# Pairing a minibinder with a molybdenum cofactor synthesis domain

This site poses a double chemical problem: its strands offer backbone groups that need hydrogen-bond partners, while the side chains between them form a greasy surface bordered by acidic residues. A binder has to accommodate both. The target is a molybdenum cofactor synthesis domain-containing protein from Actinomycetes.

Target sequence, possibly one domain of the protein: MIVASNRAAAGVYSDESGPLLAEGLRALGFEVGEPVVVPDGEPVGEALRGAVADGVDVVFTSGGTGINPTDRTPDVTAAVLDYQVPGIAEALRAYAVPRIPTAMLSRGLAGVAGRTLIVNLPGSRGGAKDGLAVLGPILGHAVDQLRGGDHPRSDPGGHA

Starting 63-residue binder: EEEEEEEDRRRFREYLRRESGEEEEEDINARIYEQMFRVWRANGGRPFSFRFVFYVRRVRRRQ

Here is the predicted structure of the unmutated complex.
């Protein structure tokens, strides 16, 4: 009898991850709407591609980062990314492991698609809190960099 | 048609109750609950794992 895997999304989402992210990100100068709710697998990839097409600055996913066969979020994310930013995923695991050794089992990724930063978070209540703690210091810089912070401002010459 | 949807909503409530161990449903935001129902129904009412995707935008700085 398989009982446990669908429970977290259905029974526990509403109270902690969403409001925690929204409040913390707003304090850092960002806005976040209500999450898009999808099934595991390819629908996550579709949501990610939609965010990229819409020019979203940052996407966080919640859930599906473990070693369970239905934990496909990193796999569909990898297919969307232009390139990974391994230091973010490393920092998230390093932050969690001393308190939660099973964080070593996270397959979460982080990377860039278009001008969008995408970060996989575990579905646990602590995942959102850890995400804010680790990413909060660098999110603004990352978004600035993706918006062209690597290209020094040049003369507006050439305008007609 | 509306009768079928109301029956599906009852089945969805039962599904959530079984998955959560009969915890109260009160804490799920109504809009998020509705999304979950529509996804569940579109998937044939079968068990599966929900995923949540948060879209975040930088607030433009003024002054």

All structures here are predictions, and every change in binding is calculated from them rather than measured.

Binder residues 50 to 56 form a strand that pairs with target strands on both sides, while the binder's third helix lies over target residues 34 to 39. Each mutant is made from, and compared with, the best design so far.

## 1. F48W and F54V

Binder loop residue F48 rests on target P39, and strand residue F54 sits among target G18, L21, V32, P35 and F60. What happens when the first grows and the second shrinks?

Result: The calculation disfavors the pair, and it is dropped. W48 keeps P39 and adds a backbone hydrogen bond to target N6. V54 holds its backbone pairing but packs only against target Y13 and P35. Lost hydrophobic contact is a likely cause, though neither mutation is tested alone.

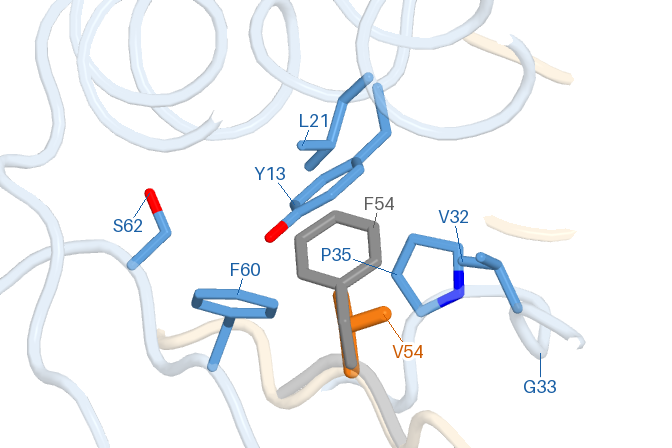
F54V, old side chain gray and new orange, with target Y13, L21, V32, P35 and F60 in blue. In every panel, a dashed line is a polar contact in that particular model; the description keeps to bonds found in a majority of the models.

## 2. S20D

S20, in the binder's first helix, only grazes target R7 and G11. Does a negative charge beside that arginine help?

Result: The calculation is indifferent, so serine stays. D20 lies against R7 but forms no salt bridge, which may be why the charge earns nothing.

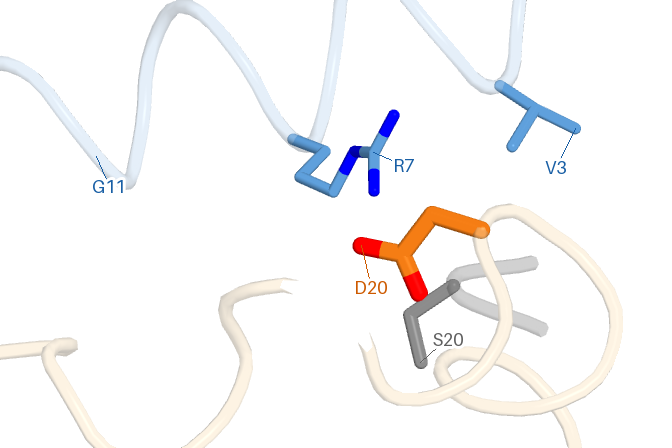
S20D beside target V3, R7 and G11.

## 3. Y15H and M36V

Binder Y15, in the first helix, has no stable target contact, and M36, in the third, just brushes target V37. Can both be smaller?

Result: This mutant is strongly disfavored and is discarded. It has no reliable predicted placement, so contacts cannot explain the loss. Valine suits helices poorly and might unsettle the binder's fold.

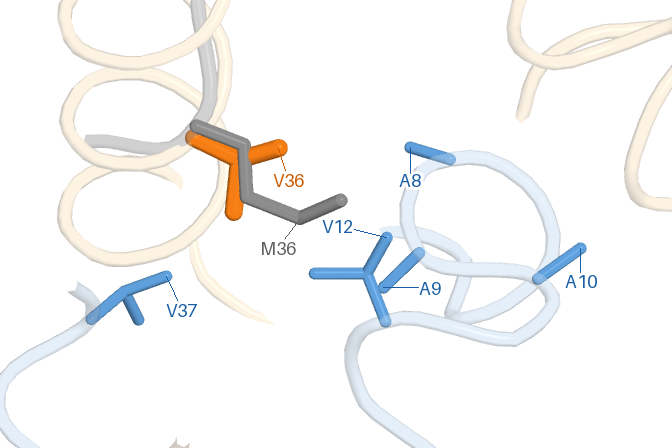
M36V near target A9, A10, V12 and V37.

## 4. S49A

Just before the binder's strand, S49 touches target D40 and shares a backbone hydrogen bond with it. Does its hydroxyl matter?

Result: Predicted binding is essentially unchanged, and S49 is retained. Alanine loses the packing but preserves the backbone bond, suggesting that the hydroxyl contributes little.

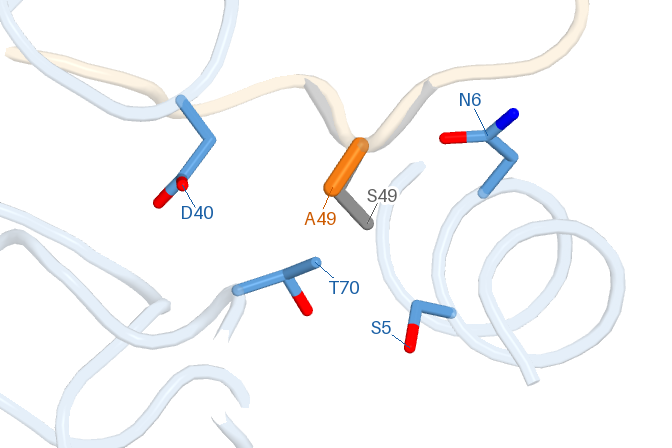
S49A with target N6, D40 and T70.

## 5. M36I

Binder M36 makes only glancing contact with target V37. How does a branched hydrophobic side chain fare here?

Result: Isoleucine is disfavored by the calculation, so methionine remains. I36 does pack against V37, and binder R51 gains a salt bridge to target D40, so the contacts do not account for the loss. Branching next to the backbone may fit this helix position poorly.

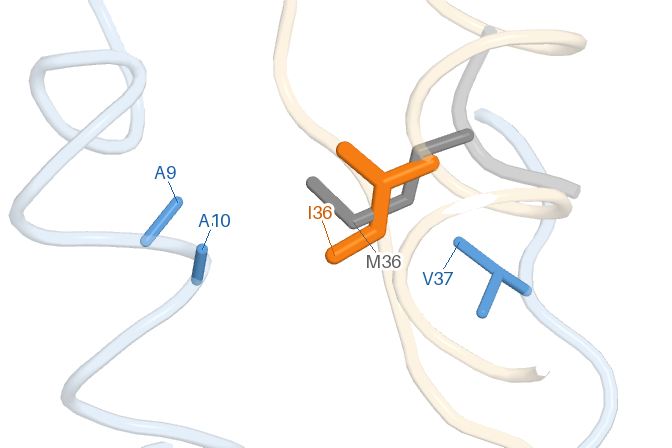
M36I beside target A9, A10 and V37.

## 6. V39F and R58K

Binder V39, in the third helix, touches target P39. Beyond the strand, binder R58 contacts target F30 and R147, hydrogen-bonds with D57 and G140, and forms a salt bridge with D144. What do an added ring and a different positive group achieve?

Result: The calculation disfavors them, and neither is kept. F39 still touches only P39. K58 retains the salt bridge and contacts target V143 and R147, but loses G140. That lost hydrogen bond may matter, as may the bulk at position 39.

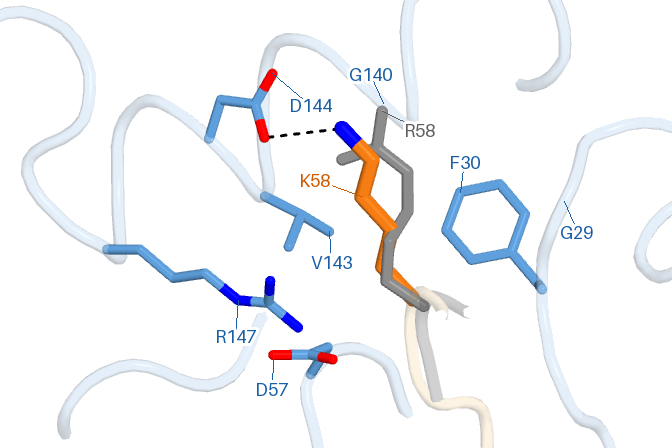
R58K among target F30, D57, G140, V143, D144 and R147.

## 7. E19Y and F50L

E19, in the binder's first helix, skims target V3, N6 and R7, while F50 begins the binder's strand against target V37. What follows from adding one ring and removing another?

Result: The mutant is disfavored and set aside. Y19 finds no lasting partner. L50 keeps V37, but binder F48 loses target P39, hinting that the ring at position 50 supports the neighboring loop. Either mutation could be responsible.

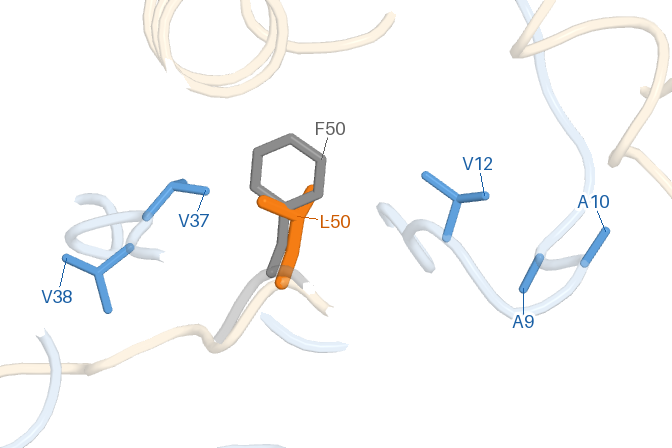
F50L near target A9, A10, V37 and V38.

## 8. D27H and M36F

Binder D27, in the second helix, lies at the fringe of target D15, as binder M36 does at target V37. Does removing the acid and enlarging the hydrophobic residue pay?

Result: The calculation disfavors this pair, which is dropped. No trustworthy bound arrangement emerges to show why. A rigid ring may fit less readily than flexible methionine, but D27H could also contribute.

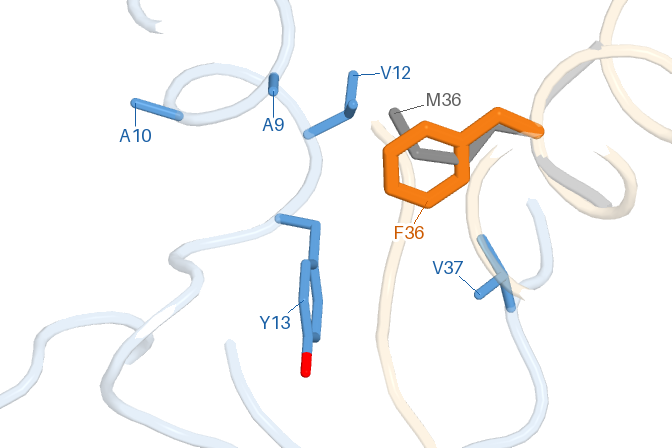
M36F with target A9, A10, Y13 and V37.

## 9. E19K and R57E

Binder E19 has only faint contact with target V3, N6 and R7. Binder loop residue R57 pairs its backbone with target E31 and leans on target V56. What if both charges are reversed?

Result: The reversal is heavily disfavored and is not adopted. The complex cannot be modelled with confidence. One possibility is that E57 is repelled by the nearby target acids E31, D54 and D57.

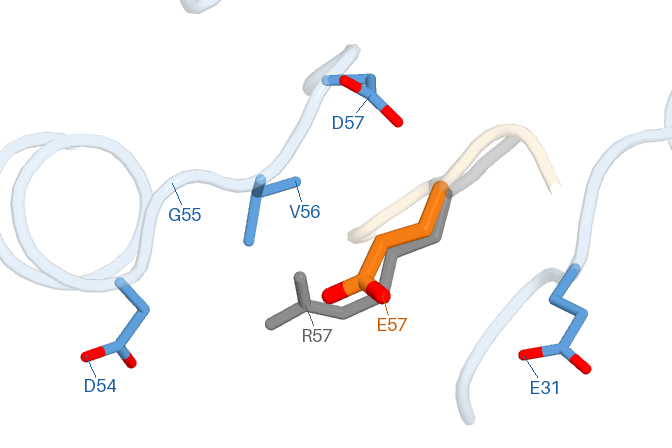
R57E near target E31, D54, V56 and D57.

## 10. R51I and F54W

Binder strand residue R51 pairs with target V38, lies along D40, V44, G63 and G64, hydrogen-bonds to T70 and forms a salt bridge with D71. Binder F54 occupies the patch around target L21, V32 and F60. How do a nonpolar residue and a larger ring compare?

Result: The calculation favors this mutant, which becomes the best design so far. I51 gives up T70 and D71 but keeps the backbone pairing and adds packing on V38. W54 retains most of the old ring's partners, trading target G18 for S62. Better filling of the greasy surface plausibly explains the gain, though the credit cannot be divided.

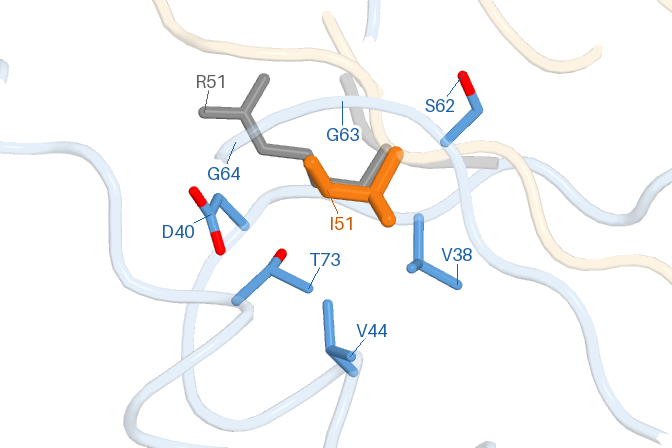
R51I among target V38, D40, V44, G63 and G64.

## 11. Y55V and R58P

Binder strand residue Y55 covers target V36, A51 and V56. Binder R58 ties the following loop to target F30, D57, G140 and D144. Can valine and proline take their places?

Result: The pair is disfavored by a wide margin and abandoned, with no dependable bound structure. Valine would cover less surface, and proline has neither a positive charge nor a backbone NH, so either could be costly.

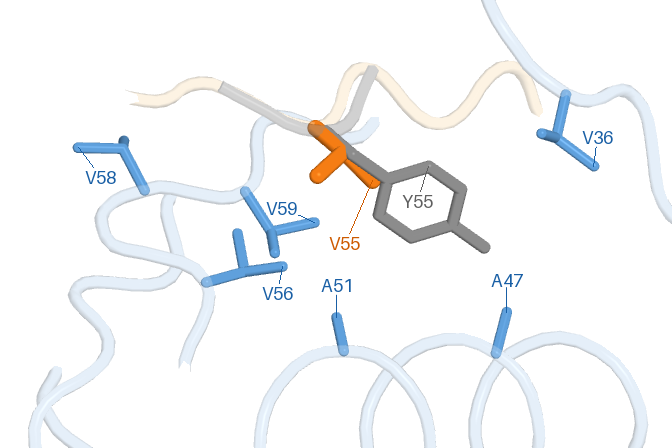
Y55V with target V36, A47, A51 and V56.

## 12. N29F

Binder loop residue N29 hydrogen-bonds to target E34. Is an aromatic ring a useful exchange?

Result: The calculation disfavors it, and asparagine stays. F29 settles against target Y13, and binder I28 now touches E34. This packing apparently fails to repay the lost polar contact.

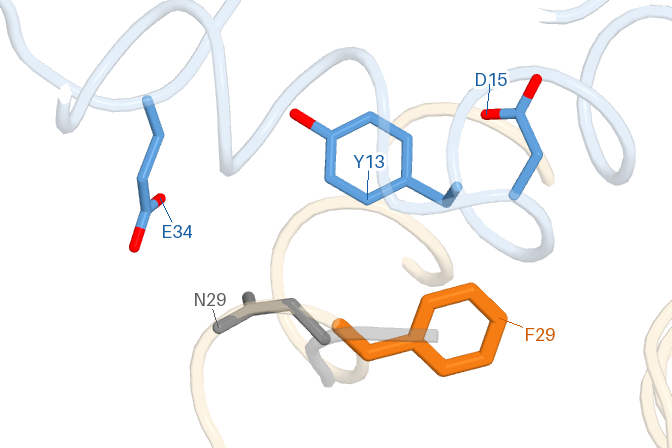
N29F near target Y13, D15 and E34.

## 13. R60E

R60, in the binder's tail, sits close to the similarly charged target R147. Does an opposite charge do better?

Result: The calculation shows no real preference, so R60 remains. E60 removes the repulsion but hardly reaches R147. Charges here may be too mobile or solvent-exposed to count for much.

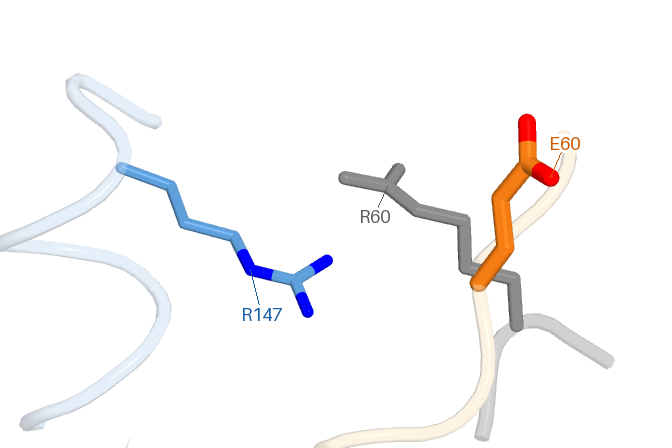
R60E beside target R147.

## 14. S49F and R60Y

Binder S49 shares a backbone hydrogen bond with target D40, and binder R60 still neighbors target R147. What do rings at these two loop positions bring?

Result: The mutant is disfavored and goes no further. Y60 packs against R147 and hydrogen-bonds to target D144, but F49 loses the backbone bond to D40. Since alanine preserves that bond without penalty, its loss is a reasonable suspect.

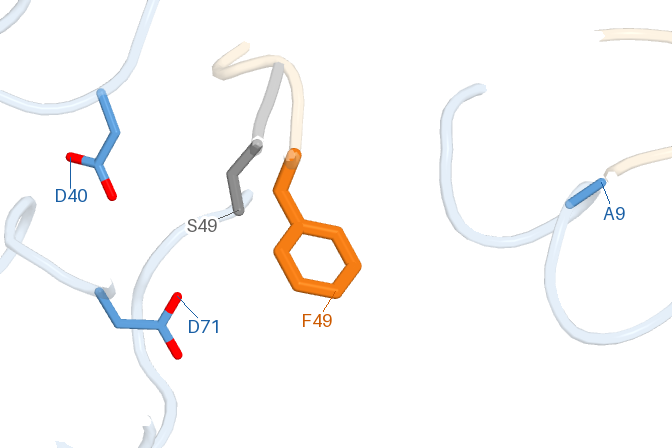
S49F with target A9, D40 and D71.

## 15. F48V

Binder F48 lays its ring against target P39. Is a small branched side chain enough?

Result: Valine is favored by the calculation and joins R51I and F54W in the best design so far. V48 still touches P39, while binder Q35 gains packing on target V36 and binder I51 loses its packing on target V38. A compact residue may let this loop settle more easily, though the contacts give no clear explanation.

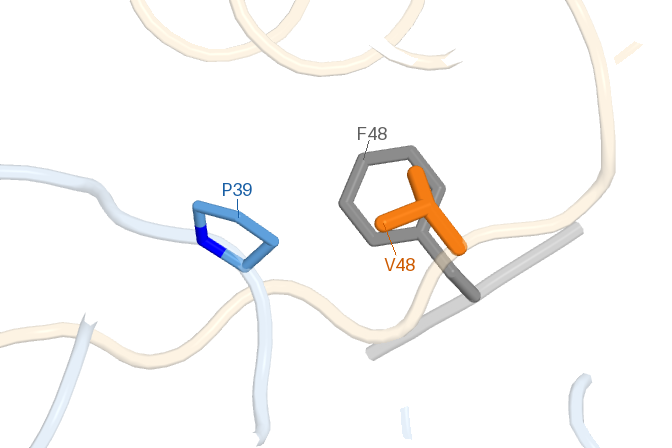
F48V beside target P39.

## 16. S20I and R31S

Binder S20 scarcely reaches target R7, and R31, in the binder's third helix, forms a salt bridge with target E34. What happens when one turns hydrophobic and the other small and neutral?

Result: The calculation favors the pair, and both are kept. I20 packs against target R7 and A10, and S31 holds E34 through a hydrogen bond. Elsewhere, binder E24 gains a salt bridge to target R125, and binder F50 and R57 gain hydrogen bonds to target N6 and G55, respectively. Nonpolar contact at position 20 may supply what aspartate does not, but R31S could share the credit.

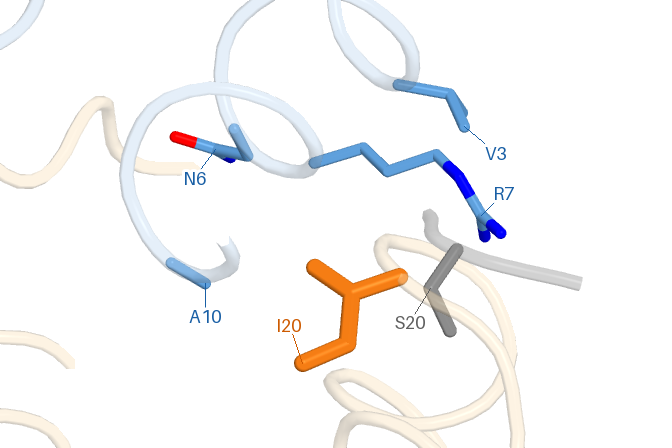
S20I near target V3, N6, R7 and A10.

## What this target wants

The best design overall carries S20I, R31S, F48V, R51I and F54W. The calculation strongly favors it over the start, and its interface is confidently predicted.

Final sequence: EEEEEEEDRRRFREYLRREIGEEEEEDINASIYEQMFRVWRANGGRPVSFIFVWYVRRVRRRQ

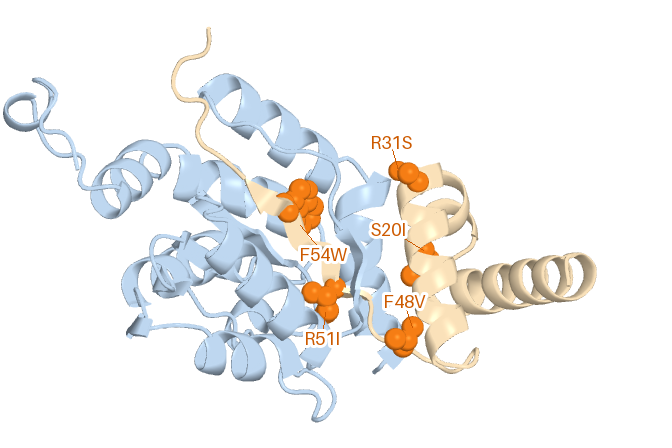
The final complex, with the target pale blue, the binder pale orange and the mutated side chains as orange spheres.

The predictions favor a binder whose backbone pairs with the target along residues 49 to 59, with largely hydrophobic strand side chains. In the preferred combination, binder I51 lies by target V44, a large ring at 54 meets target L21, V32 and F60, and binder Y55 and V56 cover the adjoining nonpolar surface. After the strand, the favored designs keep arginines at 57 and 58, near target acids.

Before the strand, the predictions favor compact valine at binder position 48 and accept serine or alanine at 49. In the helices they prefer methionine at 36, and isoleucine at 20 together with serine at 31, while loop position 29 does better with asparagine than with a ring.

The changes to avoid, mostly inferred from paired mutations, are shrinking the strand's aromatic residues, crowding position 49, replacing M36 with a branched or aromatic residue, and placing an acid at 57 or proline at 58.